Substitutions in a minibinder against a cyclophilin-like domain

This site on a cyclophilin-like domain-containing protein from Pseudomonadota mixes aromatic rings with hydroxyl, amide and acidic groups across strands and loops. A binder has to cover nonpolar surface while compensating any polar groups it shields from water. The structures are computed, and every effect on binding is a judgment drawn from the modelled interface, not a measurement.

Target sequence: MKILFSFADQSFTATMDDTPSSRDLWDMLPLDLTAQDFSTNEKIATLPRKLSEEGAGPFTNPQPGDLCTYTPWGNLALFHAPYSYSPDLIRLGRLDGGVDPLRVRGTYPLHVSRLP

Starting 69-residue minibinder: RNYTKEEEIQIVRELVEAGYLELDEDGIYRKASPAVRLEEDGENVTVGVMIDGEIFQVFVPKTVKFLVQ

Computed backbone of the complex, before any changes:
């Protein structure tokens, strides 16, 4: 599964893990969201509902470029700098390219779609 | 970045009074509500709070001690 993110004049793709959480996101696409900065390492976008947590468990090696959901708030979390594991995060996949598109500070419309 | 240092300290105190944070006997703050999210970098702790579907954040200098989890 691959998904396409479009915001501002840029686009980028992510490769999704094959998990119930990732399929739940896939099944609700396309989405028009708002991406905003959180902290110094992350873009977030509130989802219209929380994703399934079925079968979710700890993950290792958190890295810039990870795509997660933060379960208490029900948002996508797109990390563009180092971050620490939290049990409140479920990793959904990873960006296929570099993280530079995420590092442009600001609030932008974010379109999320399936990549054919 | 939206607040002076004095305003940031006052916001933290208000969050404790409102039940979003708690302060322990050693002077360490921690989240006390699932509406709160803590993140840190080398200089600051980001305190995020979701209120009525909106996300509010303040950057607090690490001279204020947090347990980030």
């Amino acid at each position: 599964m691959k998904i396409l993110f479009s915001f501002a004049d840029q686009s980028f793709t992510a490769t999704m893990d094959d998990t119930p959480s990732s399929r739940d996101l896939w099944d609700m696409l396309p989405l028009d969201l708002t991406a905003q900065d959180f902290s110094t390492n992350e873009k977030i976008a509130t989802l219209p509902r929380k994703l399934s947590e079925e079968g979710a468990g700890p993950f290792t090696n958190p890295q810039p470029g990870d795509l997660c959901t933060y379960t208490p708030w029900g948002n996508l979390a797109l990390f563009h700098a180092p971050y620490s594991y939290s049990p409140d995060l479920i990793r959904l996949g990873r960006l296929d390219g570099g993280v530079d598109p995420l590092r442009v500070r600001g609030t932008y419309p974010l379109h999320v779609s399936r990549l054919p | 970045r939206n607040y002076t240092k004095e305003e940031e300290i006052q916001i933290v105190r208000e969050l404790v009074e409102a039940g979003y944070l708690e302060l322990d006997e050693d002077g360490i703050y921690r989240k006390a509500s699932p509406a709160v999210r803590l993140e840190e970098d080398g200089e600051n702790v980001t305190v995020g709070v979701m209120i009525d579907g909106e996300i509010f954040q303040v950057f607090v200098p690490k001279t204020v001690k947090f347990l980030v989890q």

Each mutant is compared with the parent sequence, the best design up to that point. Substituted residues always belong to the binder.

Incorporating tryptophan in place of Thr46 is predicted to reduce affinity. This strand threonine rests against target Phe38 and Ser39 and hydrogen-bonds to the serine. The indole lies on target Ser39 and Thr40 without that bond, and binder Asp41 loses its bond to target Thr40. A small hydroxyl side chain seems the better fit, and threonine stays.

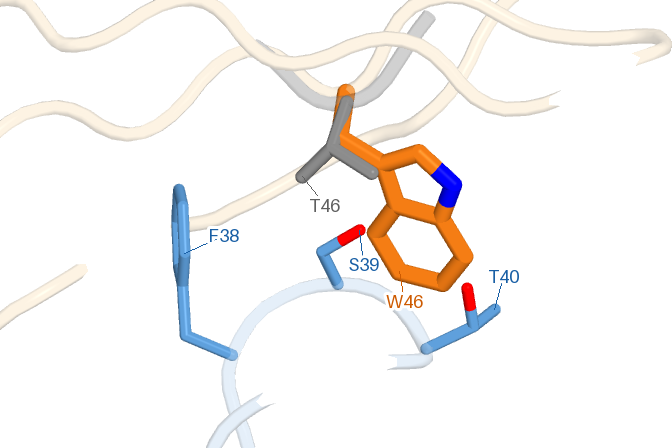
Tryptophan (orange) in place of Thr46 (gray), with target Phe38, Ser39 and Thr40 in blue. Here and below, any dashes link polar atoms that lie close in one sampled model; some don't hold up in repeat predictions, and the text doesn't count them.

It would seem that lysine in place of Arg37 leaves predicted affinity higher. Both residues reach from a strand across target Phe38, Tyr70 and Trp73 and form a salt bridge with target Glu42, so the slimmer lysine may simply fit better among the rings. A close approach between binder Arg1 and target Arg105 also disappears. Lys37 is carried forward.

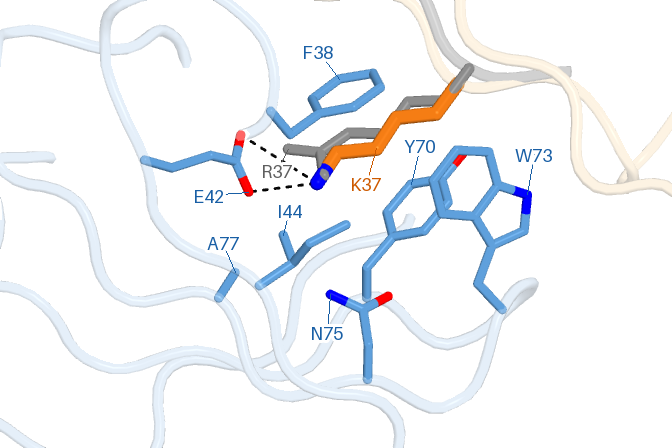
Lysine in place of Arg37, with target residues including Phe38, Glu42, Tyr70 and Trp73.

If methionine is put in place of Glu39, binding is expected to be better. The glutamate, on the same strand, contacts target Phe38, Ser39 and Asn41 and hydrogen-bonds to the last, but sits near the like charge of target Glu42. Methionine gives up the bond, keeps the packing and reaches target Phe79. Relief of repulsion and added nonpolar contact probably both help. Met39 joins the parent sequence.

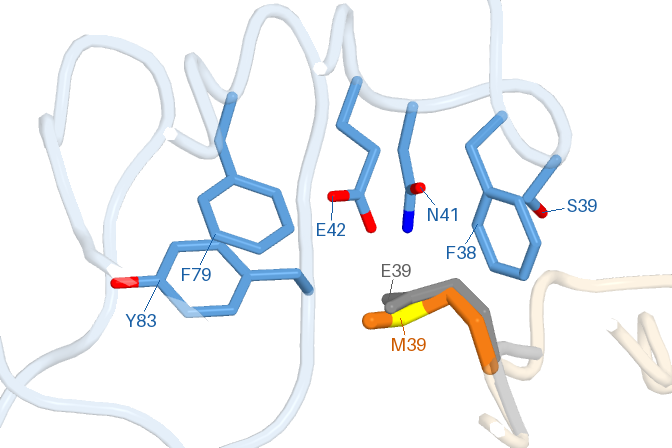
Methionine in place of Glu39, with target residues including Phe38, Asn41, Glu42 and Phe79.

With lysine in place of Glu54, predicted binding stays put. Neither side chain at this strand position makes lasting contact with the target, which may be why charge reversal is tolerated. Glu54 is retained.

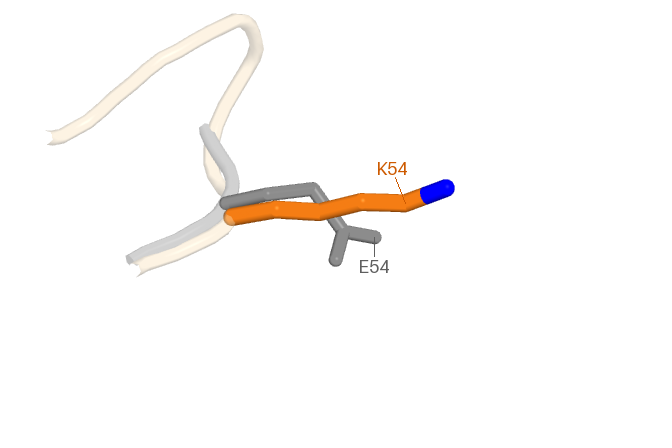
Lysine in place of Glu54, with no target residue near enough to draw.

Incorporating serine in place of Ala35 is not expected to alter affinity. This loop residue hydrogen-bonds to target Trp73 through its backbone, and serine does the same without adding a contact. Alanine stays.

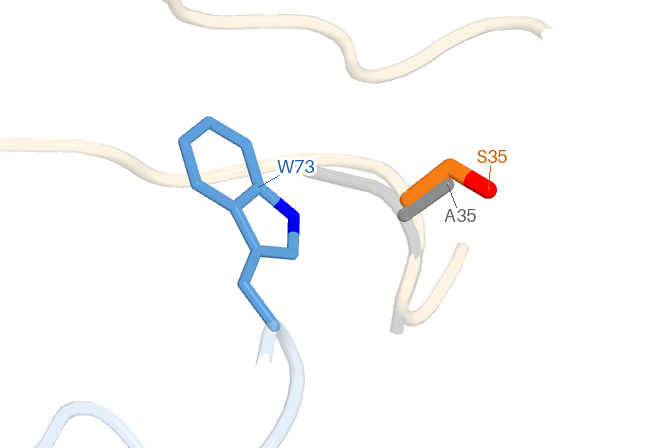
Serine in place of Ala35, with target Trp73.

Arginine in place of Lys37 would seem to leave computed affinity lower. The reversion preserves the aromatic contacts and the salt bridge, but binder Val36 loses its backbone hydrogen bond to target Tyr70, and binder Met39 parts from target Phe38. The broader guanidinium group may displace its neighbours. Lysine is kept.

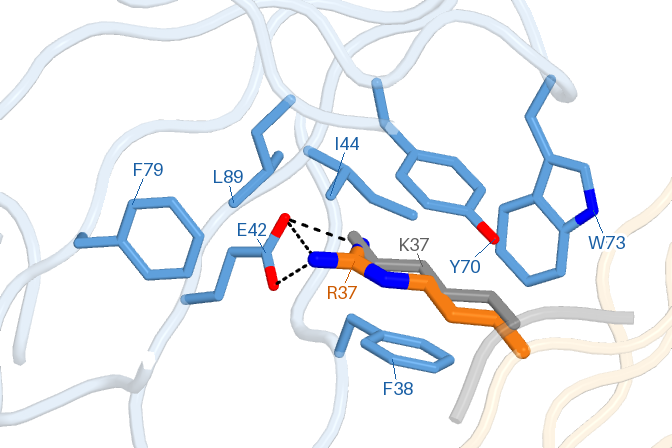
Arginine in place of Lys37, with target residues including Phe38, Glu42, Tyr70 and Trp73.

If glutamate is put in place of Gly48, binding is predicted to be far poorer. This strand glycine only grazes target Phe38 and Trp73. The mutant cannot be placed reliably on the target, so its contacts are unknown, but a charged side chain plausibly finds neither room nor a partner beside those rings. Glycine remains.

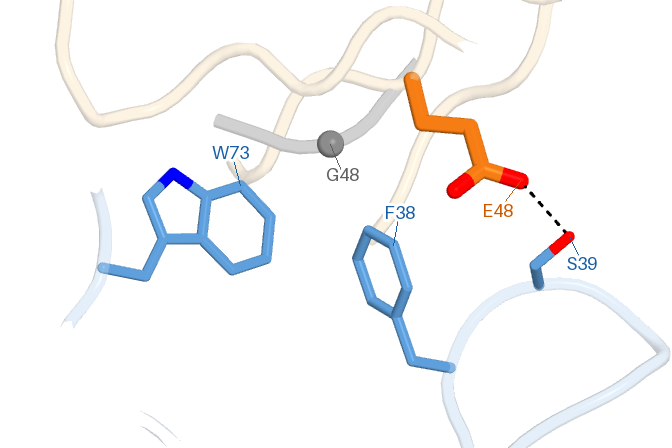
Glutamate in place of Gly48, with target Phe38, Ser39 and Trp73.

With phenylalanine in place of Ala35, modelled binding goes down. The backbone hydrogen bond to target Trp73 gives way to a glancing contact, suggesting that the bulky ring disturbs the loop's approach. The substitution is dropped.

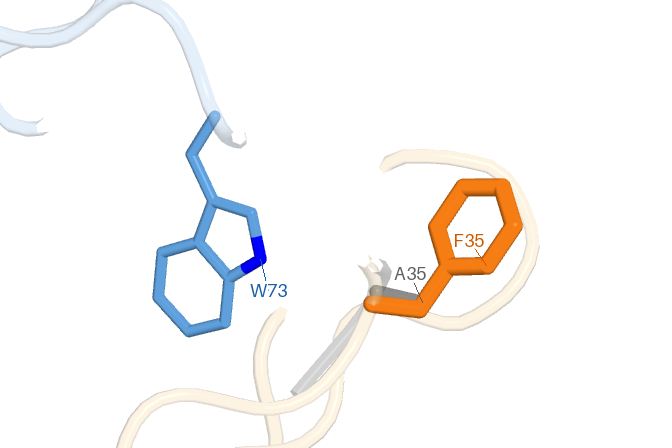
Phenylalanine in place of Ala35, with target Trp73.

Incorporating alanine in place of Lys31 is predicted to reduce affinity. From its strand, the lysine hydrogen-bonds to target Tyr70 and forms a salt bridge with target Asp88. A methyl group can supply neither interaction, and binder Met39 also loses contact with target Phe38. Lys31 stays.

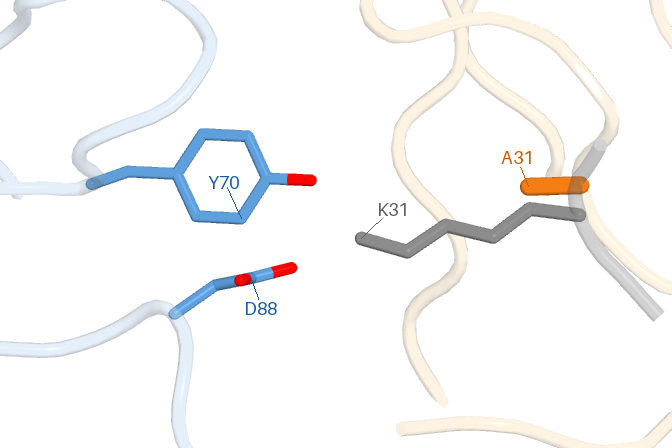
Alanine in place of Lys31, with target Tyr70 and Asp88.

It would seem that histidine in place of Lys31 leaves predicted affinity much lower. The links to target Tyr70 and Asp88 again vanish, presumably because histidine is shorter and mostly uncharged. The contacts do not explain why it fares worse than alanine. The parent sequence is unchanged.

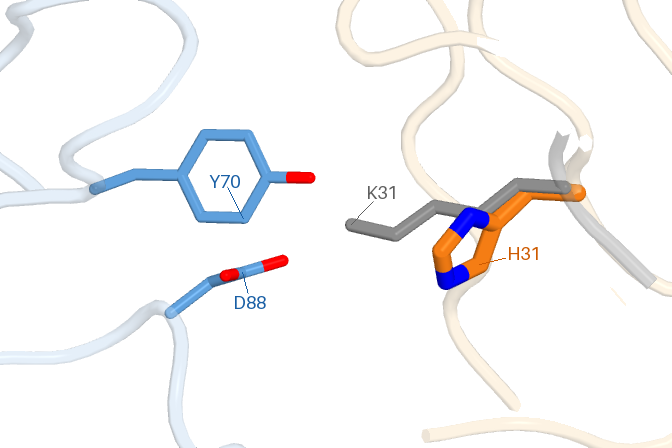
Histidine in place of Lys31, with target Tyr70 and Asp88.

If a mutant combines glutamate in place of Lys37, methionine in place of Glu40 and asparagine in place of Phe59, binding is expected to be far poorer. All three lie on strands. Glu37 still meets the target's aromatic rings, but now faces target Glu42 with a like charge. Met40 keeps a faint contact with target Asn41 and loses one with Ser84, while Asn59 abandons the phenylalanine's packing against target Ser39 and Thr40. Charge reversal is a plausible cause, though its share cannot be separated from the others. None is kept.

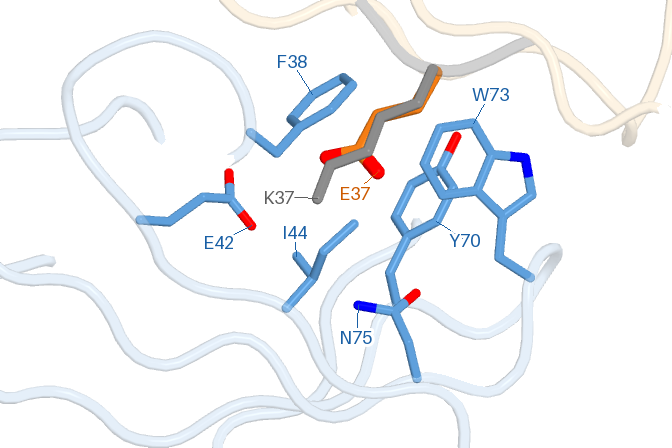
Glutamate in place of Lys37, with target residues including Phe38, Glu42, Tyr70 and Trp73.

With proline in place of Ala35, computed binding goes down sharply. The backbone hydrogen bond to target Trp73 persists, so the contacts offer no explanation, although proline's restricted backbone may strain the loop. Alanine is retained.

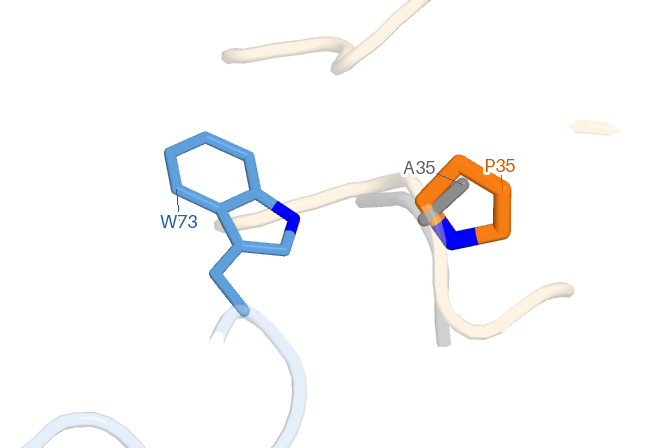
Proline in place of Ala35, with target Trp73.

Incorporating tryptophan in place of Lys31 is predicted to reduce affinity greatly. The indole makes no stable contact to replace those with target Tyr70 and Asp88, and binder Val36 loses its backbone bond to that tyrosine. New packing of binder Ile55 against target Ile44 apparently cannot compensate. Lysine remains.

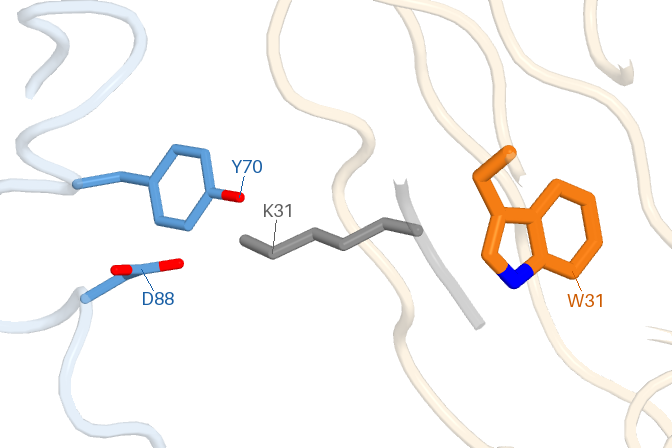
Tryptophan in place of Lys31, with target Tyr70 and Asp88.

Together, asparagine in place of Asp26, methionine in place of Val36 and isoleucine in place of Val49 would seem to leave modelled affinity higher. Loop position 26 has no persistent target contact before or after. On the strands, Met36 keeps the backbone bond to target Tyr70, and Ile49 brushes target Trp73 as valine does. These unchanged contacts leave the gain unexplained, and no single substitution can be credited. All three enter the parent sequence.

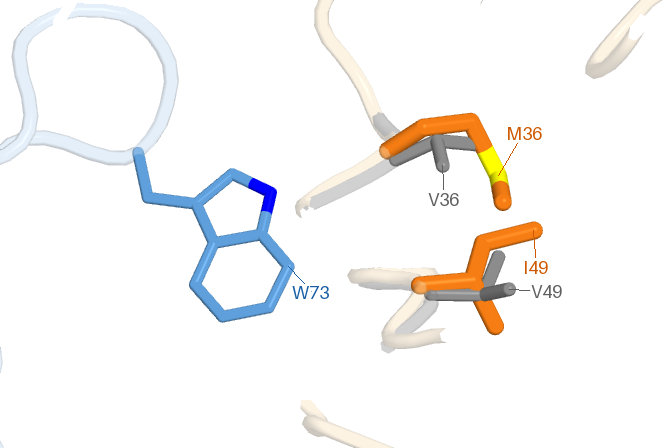
Methionine in place of Val36 and isoleucine in place of Val49, with target Trp73.

If lysine is put in place of Glu54 in this new background, predicted binding is comparable. Again neither residue engages the target steadily, and glutamate stays.

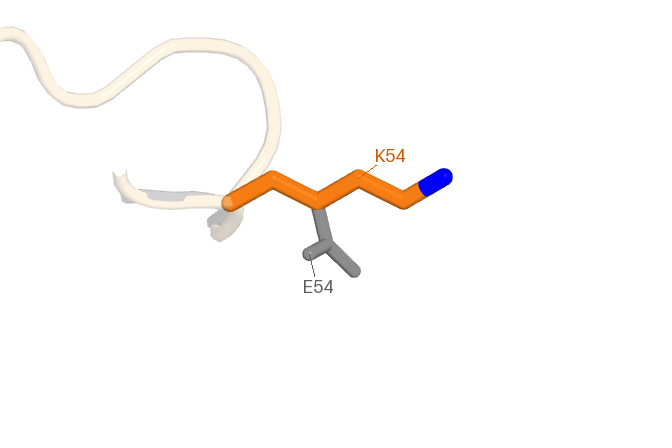
Lysine in place of Glu54, with no target residue close enough to show.

With leucine in place of Pro34, predicted binding goes down. The loop proline lightly touches target Pro72 and Trp73, whereas leucine settles against Pro72 alone. That closer packing may not repay the loss of proline's rigidity, and the substitution is discarded.

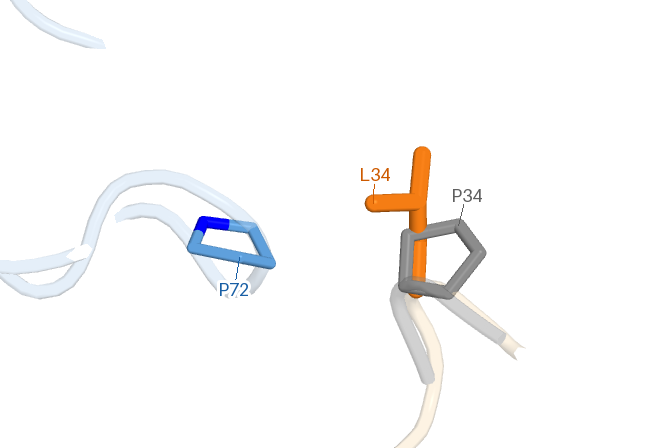
Leucine in place of Pro34, with target Pro72.

The best design overall carries Asn26, Met36, Lys37, Met39 and Ile49. Its interface is modelled with confidence, and it is predicted to bind far better than the starting minibinder.

Final sequence: RNYTKEEEIQIVRELVEAGYLELDENGIYRKASPAMKLMEDGENVTVGIMIDGEIFQVFVPKTVKFLVQ

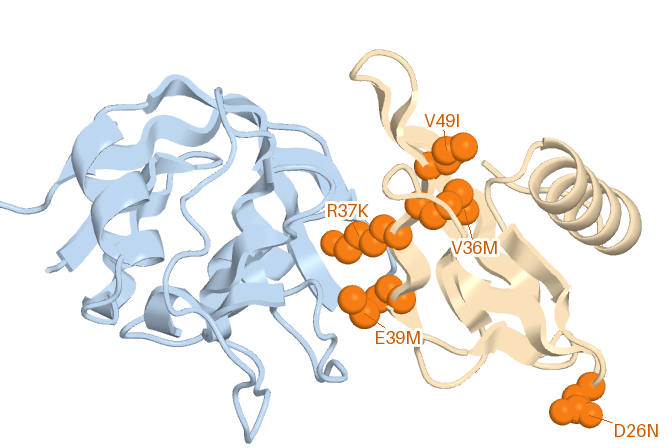
The whole final complex, with the target pale blue, the binder pale orange and side chains that differ from the start as orange spheres.

The predictions favor a binder that covers target Phe38, Tyr70 and Trp73 while pairing with the nearby acids. That means lysine at binder position 31 for target Asp88, lysine rather than arginine at 37 for target Glu42, and an uncharged, flexible methionine at 39. They also favor a small hydrogen-bonding threonine at 46, glycine at 48, proline at 34 and alanine or serine at 35, with the backbone at 35 and 36 bonded to target Trp73 and Tyr70, respectively. Binder Met50, Ile55 and Phe59 add nonpolar packing, and binder Asp41 and Gln57 add hydrogen bonds, though none of these is tested alone. Position 54 accepts either charge. The predictions disfavor acidic side chains near target Glu42 or at binder position 48, large aromatics at 35 or 46, proline at 35, and loss of the lysine at 31.